# A nanobody against a bacterial ferritin-like diiron protein

The target is a bacterial ferritin-like diiron domain-containing protein.

Target sequence: MDNTKVLACLNNILKLELAGVVRYTHYALMVQGPYRLSVVSWLREQAKESLTHAEAVGEHITSLGEHPTLKIGELLETHKHSTEDILNECLDHERSAIEAYYKLLKNIEGESIMLEEFSRTMIATEEMHEAELKKMLKDNF

Starting nanobody, numbered sequentially along the chain: QLQLVESGGGLVQAGGSMRLSCAASRNITGYDMGWHRQAPGKQRELVAKIYFGYTDYADSVKGRFTISRDNTKNTVYLQMNSLKVEDTAVYYCAAWSYAEGKYYWGQGTQVTVSS

Computed backbone of the complex, before any changes:
């Protein structure tokens, strides 16, 4: 039976993860100032993880017999270069991903063990990214 | 955490149009967004909501009001056309967090429709 709301959640997550690939790649090019090298390394790793997450979400969509969206989520053009500004944009993106995975979880609880396990794993992963960003943002004196 | 600030309210003549804005302090992509209103002596009621590309409207505003969002500006809009005196209320922006299981509310903006 067609799970219209579940498909909408999965495609929204796919759009967010694909946007993450582009956004984290862009941030790694934009960051300037102290600690640039370590922040760039982390940002590039996040871009790679975002692609891996997009592929996993896409596989769930095709496993339902559905078409994965070709759309990419919102991209921000803020022209900011400071580590603090870039990390705040990343934090905002990670929080949006957490919300989207929770929305998926709340729409599939009790109906699909596989999607429940997937959603909880992604939430844990994204919450770890949020926590790391918060630690990096508190490192100033 | 998430802060919402409404603007665009004011006085307008019946039959007129007005656009409300709701600026969010963070990215709103994962939130369900909506507008509620509270007329004097009445309970707060849902006016419009936007949910992953779906929109729902109260029967009293269908065809006259349009909700939209611009995630690049973290802003939600309510376009109100063919306004009636009955639309007079304080309009509140709302965001539902699936992660926290709660609503975030703005402070509200007054809309007054004069005949």
């Amino acid at each position: 039976m067609d799970n219209t709301k579940v498909l909408a959640c999965l495609n929204n997550i796919l759009k967010l993860e694909l946007a993450g690939v582009v956004r984290y790649t862009h941030y790694a090019l934009m960051v300037q100032g102290p600690y640039r090298l370590s922040v760039v390394s982390w940002l590039r790793e996040q871009a790679k993880e975002s692609l891996t997450h997009a592929e996993a979400v896409g596989e769930h969509i095709t496993s339902l017999g559905e078409h994965p969206t070709l759309k990419i989520g919102e991209l921000l053009e803020t022209h900011k270069h400071s580590t603090e500004d870039i990390l705040n944009e990343c934090l905002d993106h990670e929080r949006s991903a957490i919300e989207a995975y929770y929305k998926l979880l709340k729409n599939i609880e009790g109906e699909s063990i596989m999607l429940e396990e997937f959603s909880r794993t992604m939430i844990a992963t994204e919450e770890m990214h949020e926590a790391e960003l918060k630690k990096m943002l508190k490192d100033n004196f | 955490q998430l802060q919402l600030v409404e603007s665009g309210g004011g006085l307008v003549q019946a039959g007129g149009s007005m656009r409300l804005s709701c600026a969010a302090s963070r990215n709103i992509t994962g939130y369900d967004m909506g507008w509620h209103r509270q007329a004097p002596g009445k309970q707060r009621e849902l006016v419009a909501k936007i949910y992953f590309g779906y929109t729902d409207y109260a029967d009293s505003v269908k065809g006259r009001f349009t909700i939209s969002r611009d995630n690049t500006k973290n802003t939600v809009y309510l376009q109100m056309n063919s306004l009636k005196v009955e639309d007079t209320a304080v309009y509140y922006c709302a965001a539902w967090s699936y992660a926290e299981g709660k609503y975030y509310w703005g402070q509200g903006t007054q809309v007054t429709v004069s005949s």

All structures and outcomes here are computed predictions, without experimental confirmation.

## 1. Ala99Ser

Ala99Ser on the binder lowers predicted binding relative to the parent, the best design so far. In CDR3, Ala99 rests against target Tyr102 and hydrogen-bonds through its backbone to target Glu99. The serine variant has no reliable pose, so a poor match between hydroxyl and aromatic ring is only an inference. Alanine stays.

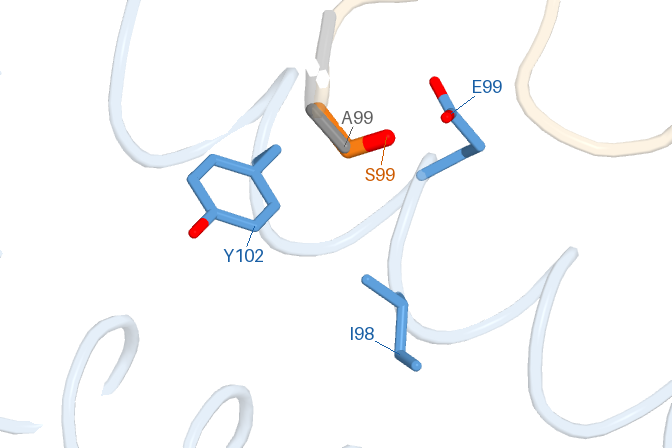
Ala99Ser overlaid on the parent's pose, with the old side chain gray, the new one orange, and target Ile98, Glu99 and Tyr102 blue. Only one of the repeated predictions is pictured each time, with dashes for its possible hydrogen bonds; only those that persist from model to model count as bonds in the text.

## 2. Tyr98Gln

Introduced into the binder, Tyr98Gln is predicted to impair binding. This CDR3 tyrosine lies against target Tyr102, Lys103 and Lys106, with a backbone hydrogen bond to target Glu99. Glutamine probably cannot replace the ring's broad surface, though the variant's placement is uncertain. Tyrosine is retained.

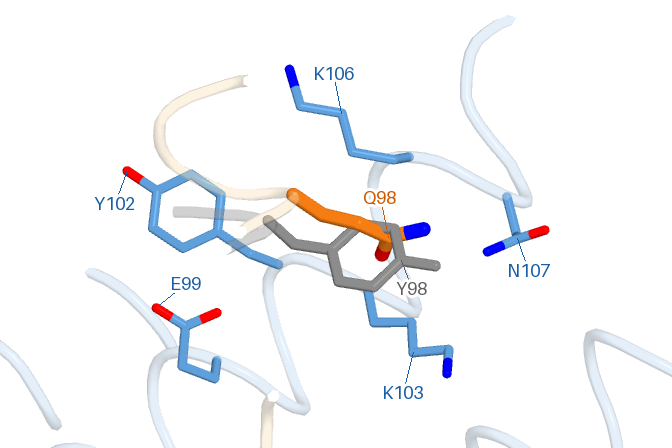
Tyr98Gln overlaid on the parent's pose, beside target Glu99, Tyr102, Lys103 and Lys106.

## 3. Arg26Trp

With Arg26Trp, the complex is expected to form less readily. Arg26 in CDR1 sits near the like charge of target Arg95, yet a bulky neutral ring is a poorer choice. No dependable pose emerges to explain why, and arginine stays.

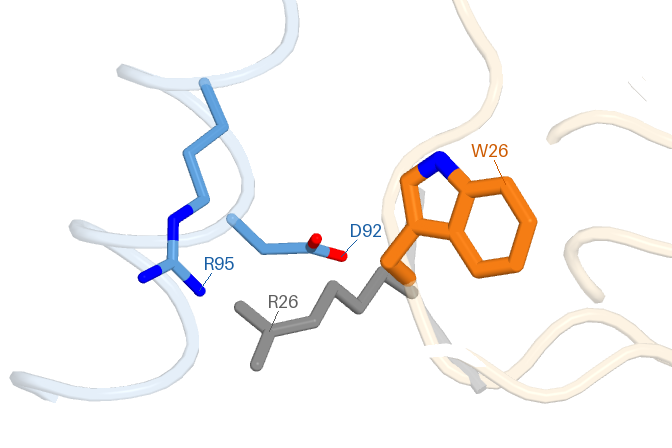
Arg26Trp overlaid on the parent's pose, near target Asp92 and Arg95.

## 4. Tyr31Asn

The computed effect of Tyr31Asn on binding is unfavorable. Tyr31 in CDR1 leans on target Glu99, which the shorter asparagine may struggle to reach. The variant cannot be placed with confidence, and the edit is dropped.

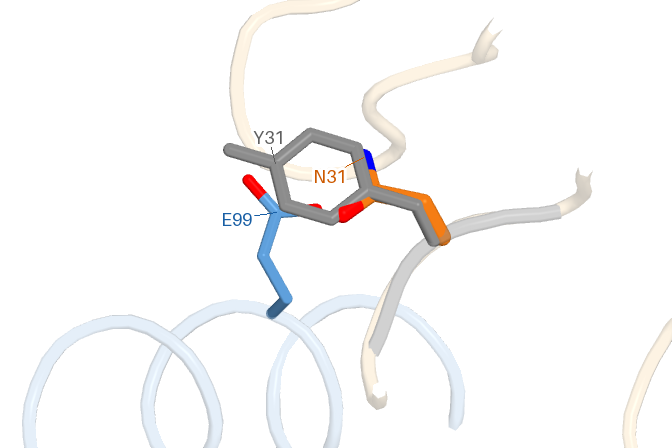
Tyr31Asn overlaid on the parent's pose, beside target Glu99.

## 5. Asp32Tyr

The Asp32Tyr variant is predicted to bind less tightly than the parent. Asp32 in CDR1 forms a salt bridge with target Lys103. Losing that charge pair is the likely cost, although the variant's geometry is unresolved. The starting design remains the parent.

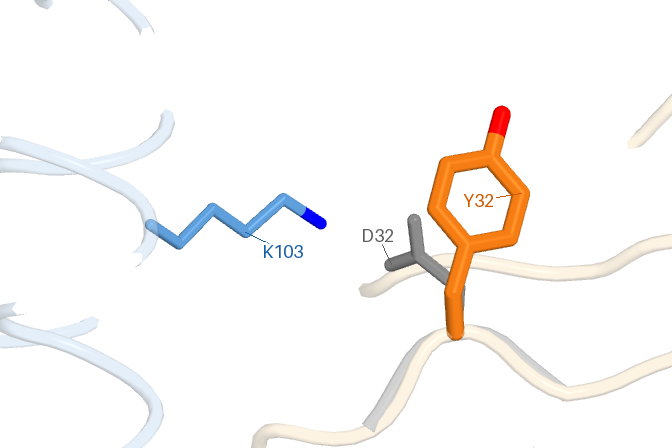
Asp32Tyr overlaid on the parent's pose, beside target Lys103.

## 6. Gly53Asp

Gly53Asp on the binder raises predicted binding sharply. Gly53 in CDR2 has no lasting target contact, whereas aspartate forms a salt bridge with Lys15 on a target helix.

The interface also shifts. Framework Asn71 gains a hydrogen bond to target Glu74, and framework Thr72 meets target Leu76. Binder Asn27, Thr29 and Phe52 lose contacts with target Ser96, Leu16 and Cys9, respectively. The new charge pair plausibly anchors this arrangement, and the design becomes the parent.

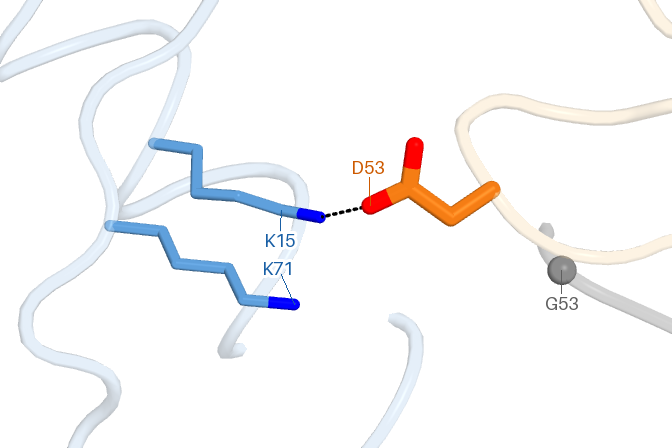
Gly53Asp with target Lys15 and Lys71.

## 7. Ser97Gly

Introduced into this parent, Ser97Gly greatly impairs modelled binding. Ser97 in CDR3 hydrogen-bonds to target Glu99, which glycine hardly reaches. Binder Glu100 also comes near that same negative charge. The lost hydroxyl and added repulsion probably outweigh a regained hydrogen bond from binder Asn27 to target Ser96. Serine stays.

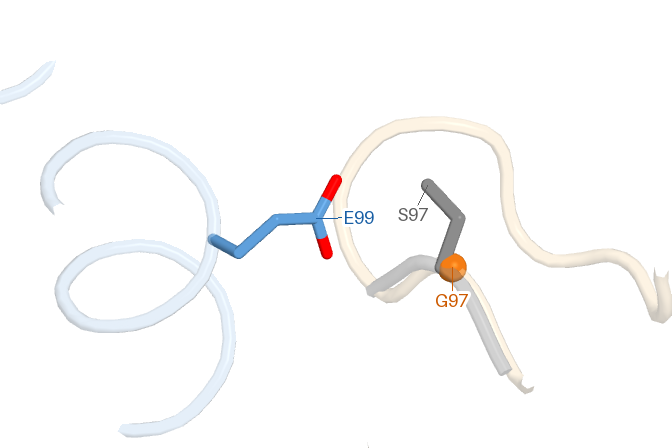
Ser97Gly with target Glu99.

## 8. Tyr31Asn

With Tyr31Asn, now made alongside Asp53, the complex is predicted to form about as readily. Asparagine only grazes target Glu99, where tyrosine packs, and target Ser96 trades contact with binder Thr29 for a hydrogen bond to binder Asn27. The contrast with design 4 suggests that the Asp53 salt bridge makes this ring dispensable. The parent is unchanged.

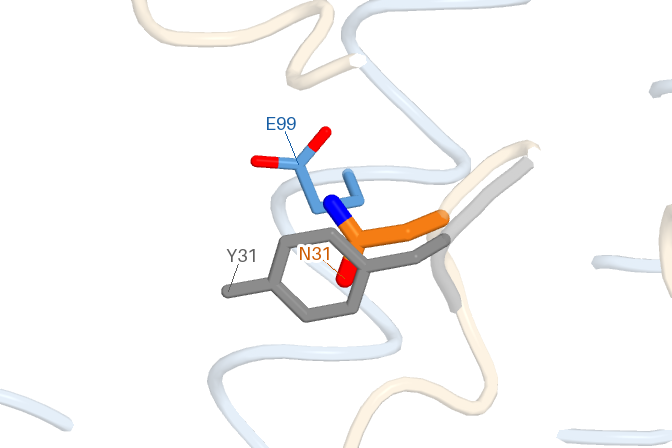
Tyr31Asn with target Glu99.

## 9. Tyr98Met

The predicted effect of Tyr98Met is unfavorable. Methionine preserves the backbone hydrogen bond to target Glu99 and the packing against target Tyr102 and Lys103, and also reaches Lys106. Binder Asn27 gains hydrogen bonds while binder Thr29 leaves target Ser96. These contacts do not explain the decline, but a rigid ring may suit this helix face better than flexible methionine or glutamine. Tyrosine stays.

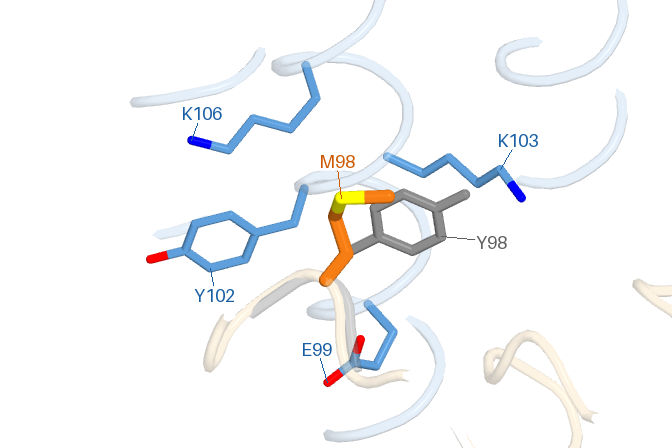
Tyr98Met with target Glu99, Tyr102, Lys103 and Lys106.

## 10. Phe52Asn

The Phe52Asn variant is expected to bind less tightly than the parent. Phe52 in CDR2 covers target Asn12 and Leu16, while asparagine keeps only Asn12. Binder Thr29 picks up Leu16, and framework Asn71 loses its hold on target Glu74, which binder Thr72 now touches. A polar amide may be a poor neighbor for leucine, or the framework shift may be the cost. The edit is dropped.

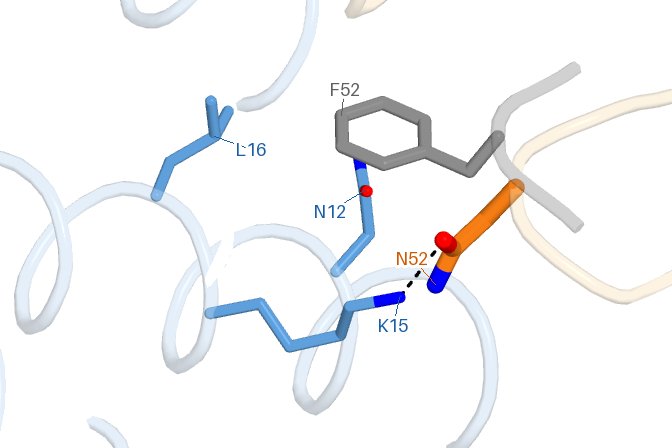
Phe52Asn with target Asn12, Lys15 and Leu16.

## 11. Gly30Ser

Gly30Ser on the binder leaves predicted binding about level. Gly30 in CDR1 makes a backbone hydrogen bond to target Ser96. Serine bonds to that residue's backbone and nestles against target Ser96, Glu99 and Ala100. However, binder Thr29 loses its packing on Ser96 and binder Ala99 its bond to Glu99, so gains and losses may cancel. Glycine stays.

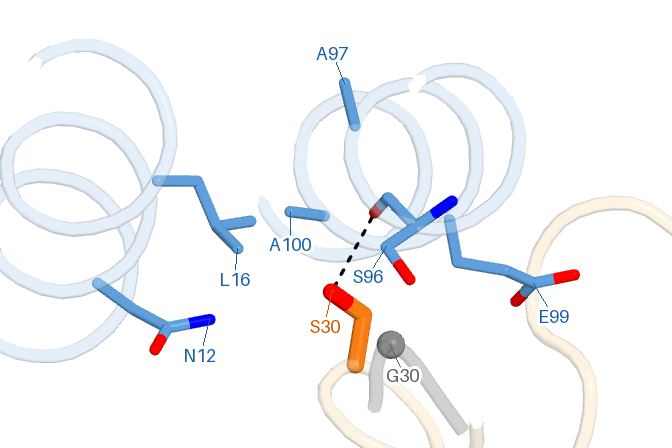
Gly30Ser with target Ser96, Glu99, Ala100 and their neighbors.

## 12. Tyr54Asp

Introduced into the binder, Tyr54Asp improves predicted binding. Tyr54 in CDR2 only brushes target Ala8 and Asn12, and aspartate finds no consistent partner, so direct contacts do not account for the gain. Longer-range attraction to target lysines is one possibility. This design, carrying Asp53 and Asp54, becomes the parent.

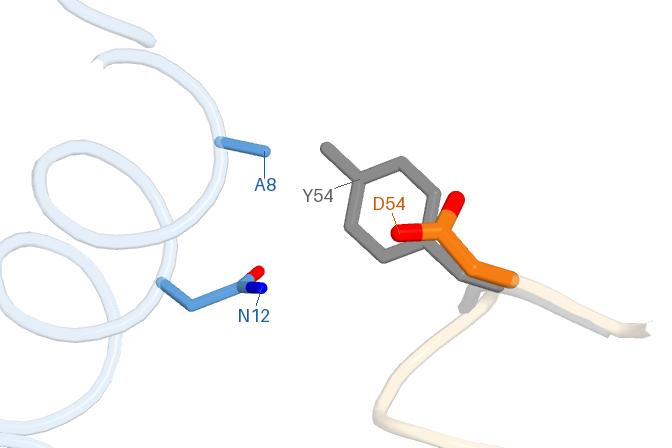
Tyr54Asp with target Ala8 and Asn12.

## 13. Ser97Gln

With Ser97Gln, the modelled complex forms less readily. The hydrogen bond to target Glu99 gives way to a glancing contact. Glutamine can donate hydrogen bonds but is probably too long here. Together with design 7, this points to a need for a short, well-placed donor, and serine is kept.

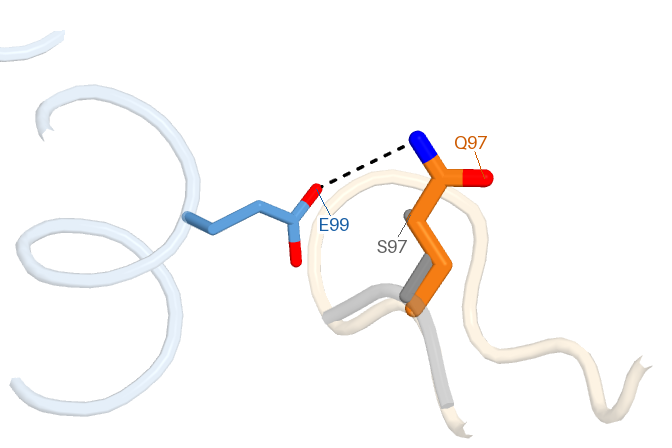
Ser97Gln with target Glu99.

## 14. Ala99His

The computed effect of Ala99His is essentially neutral. Histidine keeps the backbone hydrogen bond to target Glu99 and the contact with target Tyr102, and extends to target Ile98. There appears to be room for a ring but little reward for it. Alanine stays.

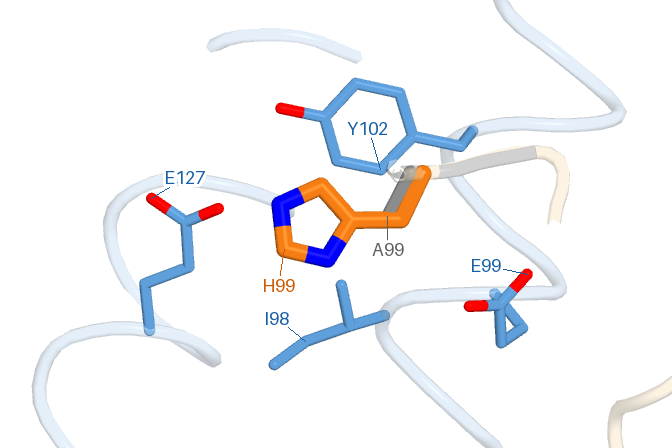
Ala99His with target Ile98, Glu99, Tyr102 and Glu127.

## 15. Phe52Thr

The Phe52Thr variant is predicted to bind about as tightly as the parent. Like asparagine, threonine touches target Asn12 and gives up Leu16, so losing that contact cannot alone explain design 10. Here framework Asn71 keeps its hold on target Glu74, which may matter, as may the parent's new Asp54. Phenylalanine is retained.

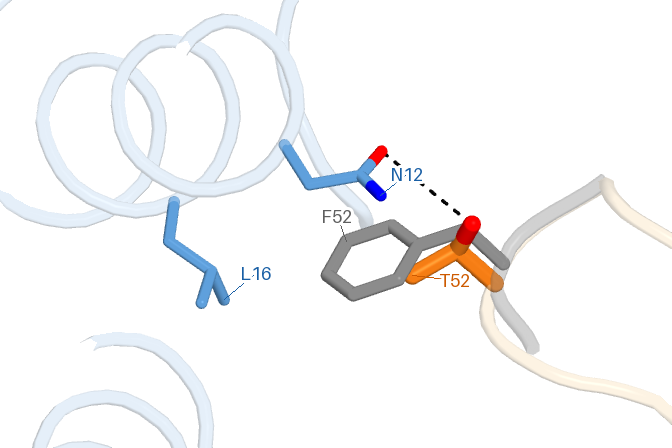
Phe52Thr with target Asn12 and Leu16.

## 16. Tyr31His

Tyr31His on the binder leaves expected binding roughly unchanged. Histidine lies against target Glu99 as tyrosine does. As in design 8, the position seems tolerant once Asp53 is present. The parent keeps tyrosine.

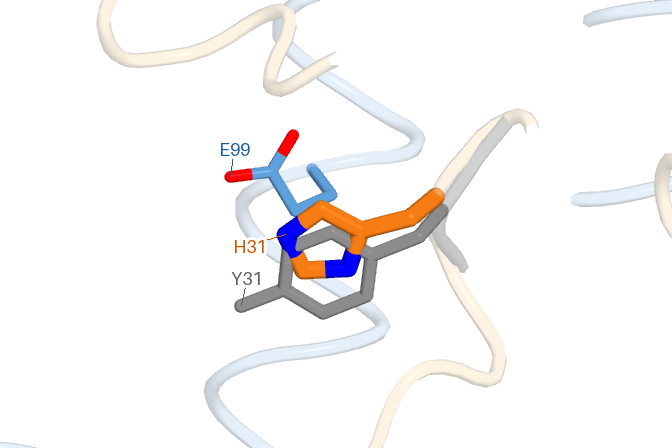
Tyr31His with target Glu99.

## 17. Tyr51Ser

Introduced into the binder, Tyr51Ser improves modelled binding. Tyr51 in CDR2 presses against target Lys103, whereas serine hydrogen-bonds to it. A compact hydroxyl may better suit the lysine's charged tip, which also pairs with binder Asp32. This design becomes the parent.

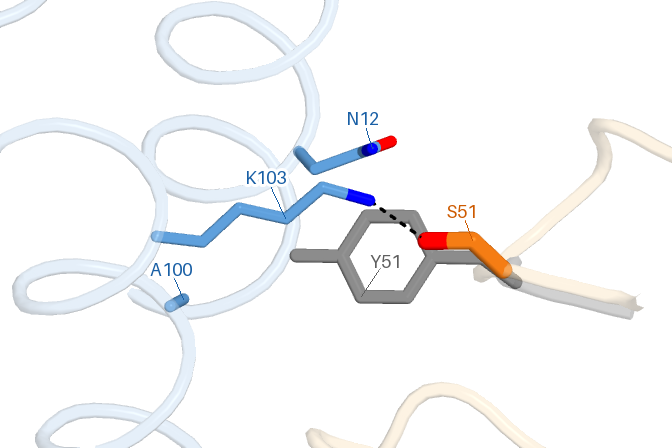
Tyr51Ser with target Asn12, Ala100 and Lys103.

## 18. Ala99Ile

With Ala99Ile, the complex is predicted to form about as readily. Isoleucine retains alanine's contacts and adds packing against target Ile98 and Glu99, while binder Tyr31 loses touch with Glu99. As with histidine, extra bulk brings no clear benefit, and the edit is not carried forward.

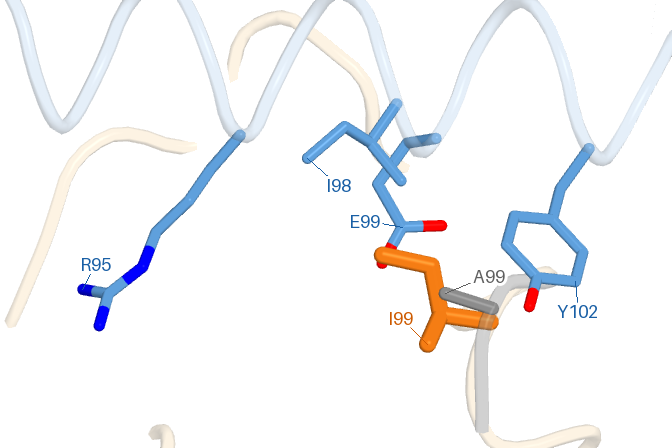
Ala99Ile with target Arg95, Ile98, Glu99 and Tyr102.

## What the predictions favor

The best design is design 17, which combines Tyr51Ser, Gly53Asp and Tyr54Asp, all in CDR2. It is predicted to bind far better than the starting nanobody.

Final sequence: QLQLVESGGGLVQAGGSMRLSCAASRNITGYDMGWHRQAPGKQRELVAKISFDDTDYADSVKGRFTISRDNTKNTVYLQMNSLKVEDTAVYYCAAWSYAEGKYYWGQGTQVTVSS

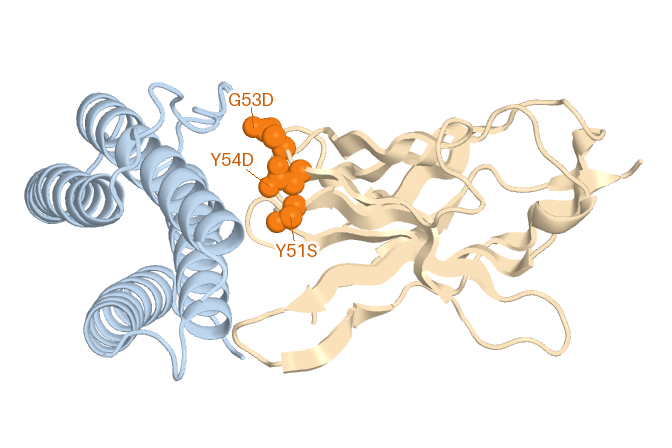
The whole final complex, with the target pale blue, the binder pale orange, and side chains that differ from the start as orange spheres.

The predictions favor acidic and small polar partners for the target's helical lysines: binder Asp53 for Lys15, and binder Asp32 with Ser51 for Lys103. Aspartate is also preferred to tyrosine at binder position 54, despite having no steady contact. In CDR3, they favor the short hydroxyl of Ser97 facing target Glu99, supported by backbone hydrogen bonds from binder positions 98 and 99, with the ring of Tyr98 across target Tyr102, Lys103 and Lys106.

With Asp53 present, binder positions 30, 31, 52 and 99 accept some substitutions, but added contact alone brings no predicted gain. The changes to avoid are those that remove the Ser97 hydroxyl, the Tyr98 ring or the Asp32 charge, along with asparagine at position 52. Arg26Trp, Tyr31Asn and Ala99Ser are also disfavored in the starting nanobody, although Tyr31Asn shows that such a penalty can depend on the rest of the interface.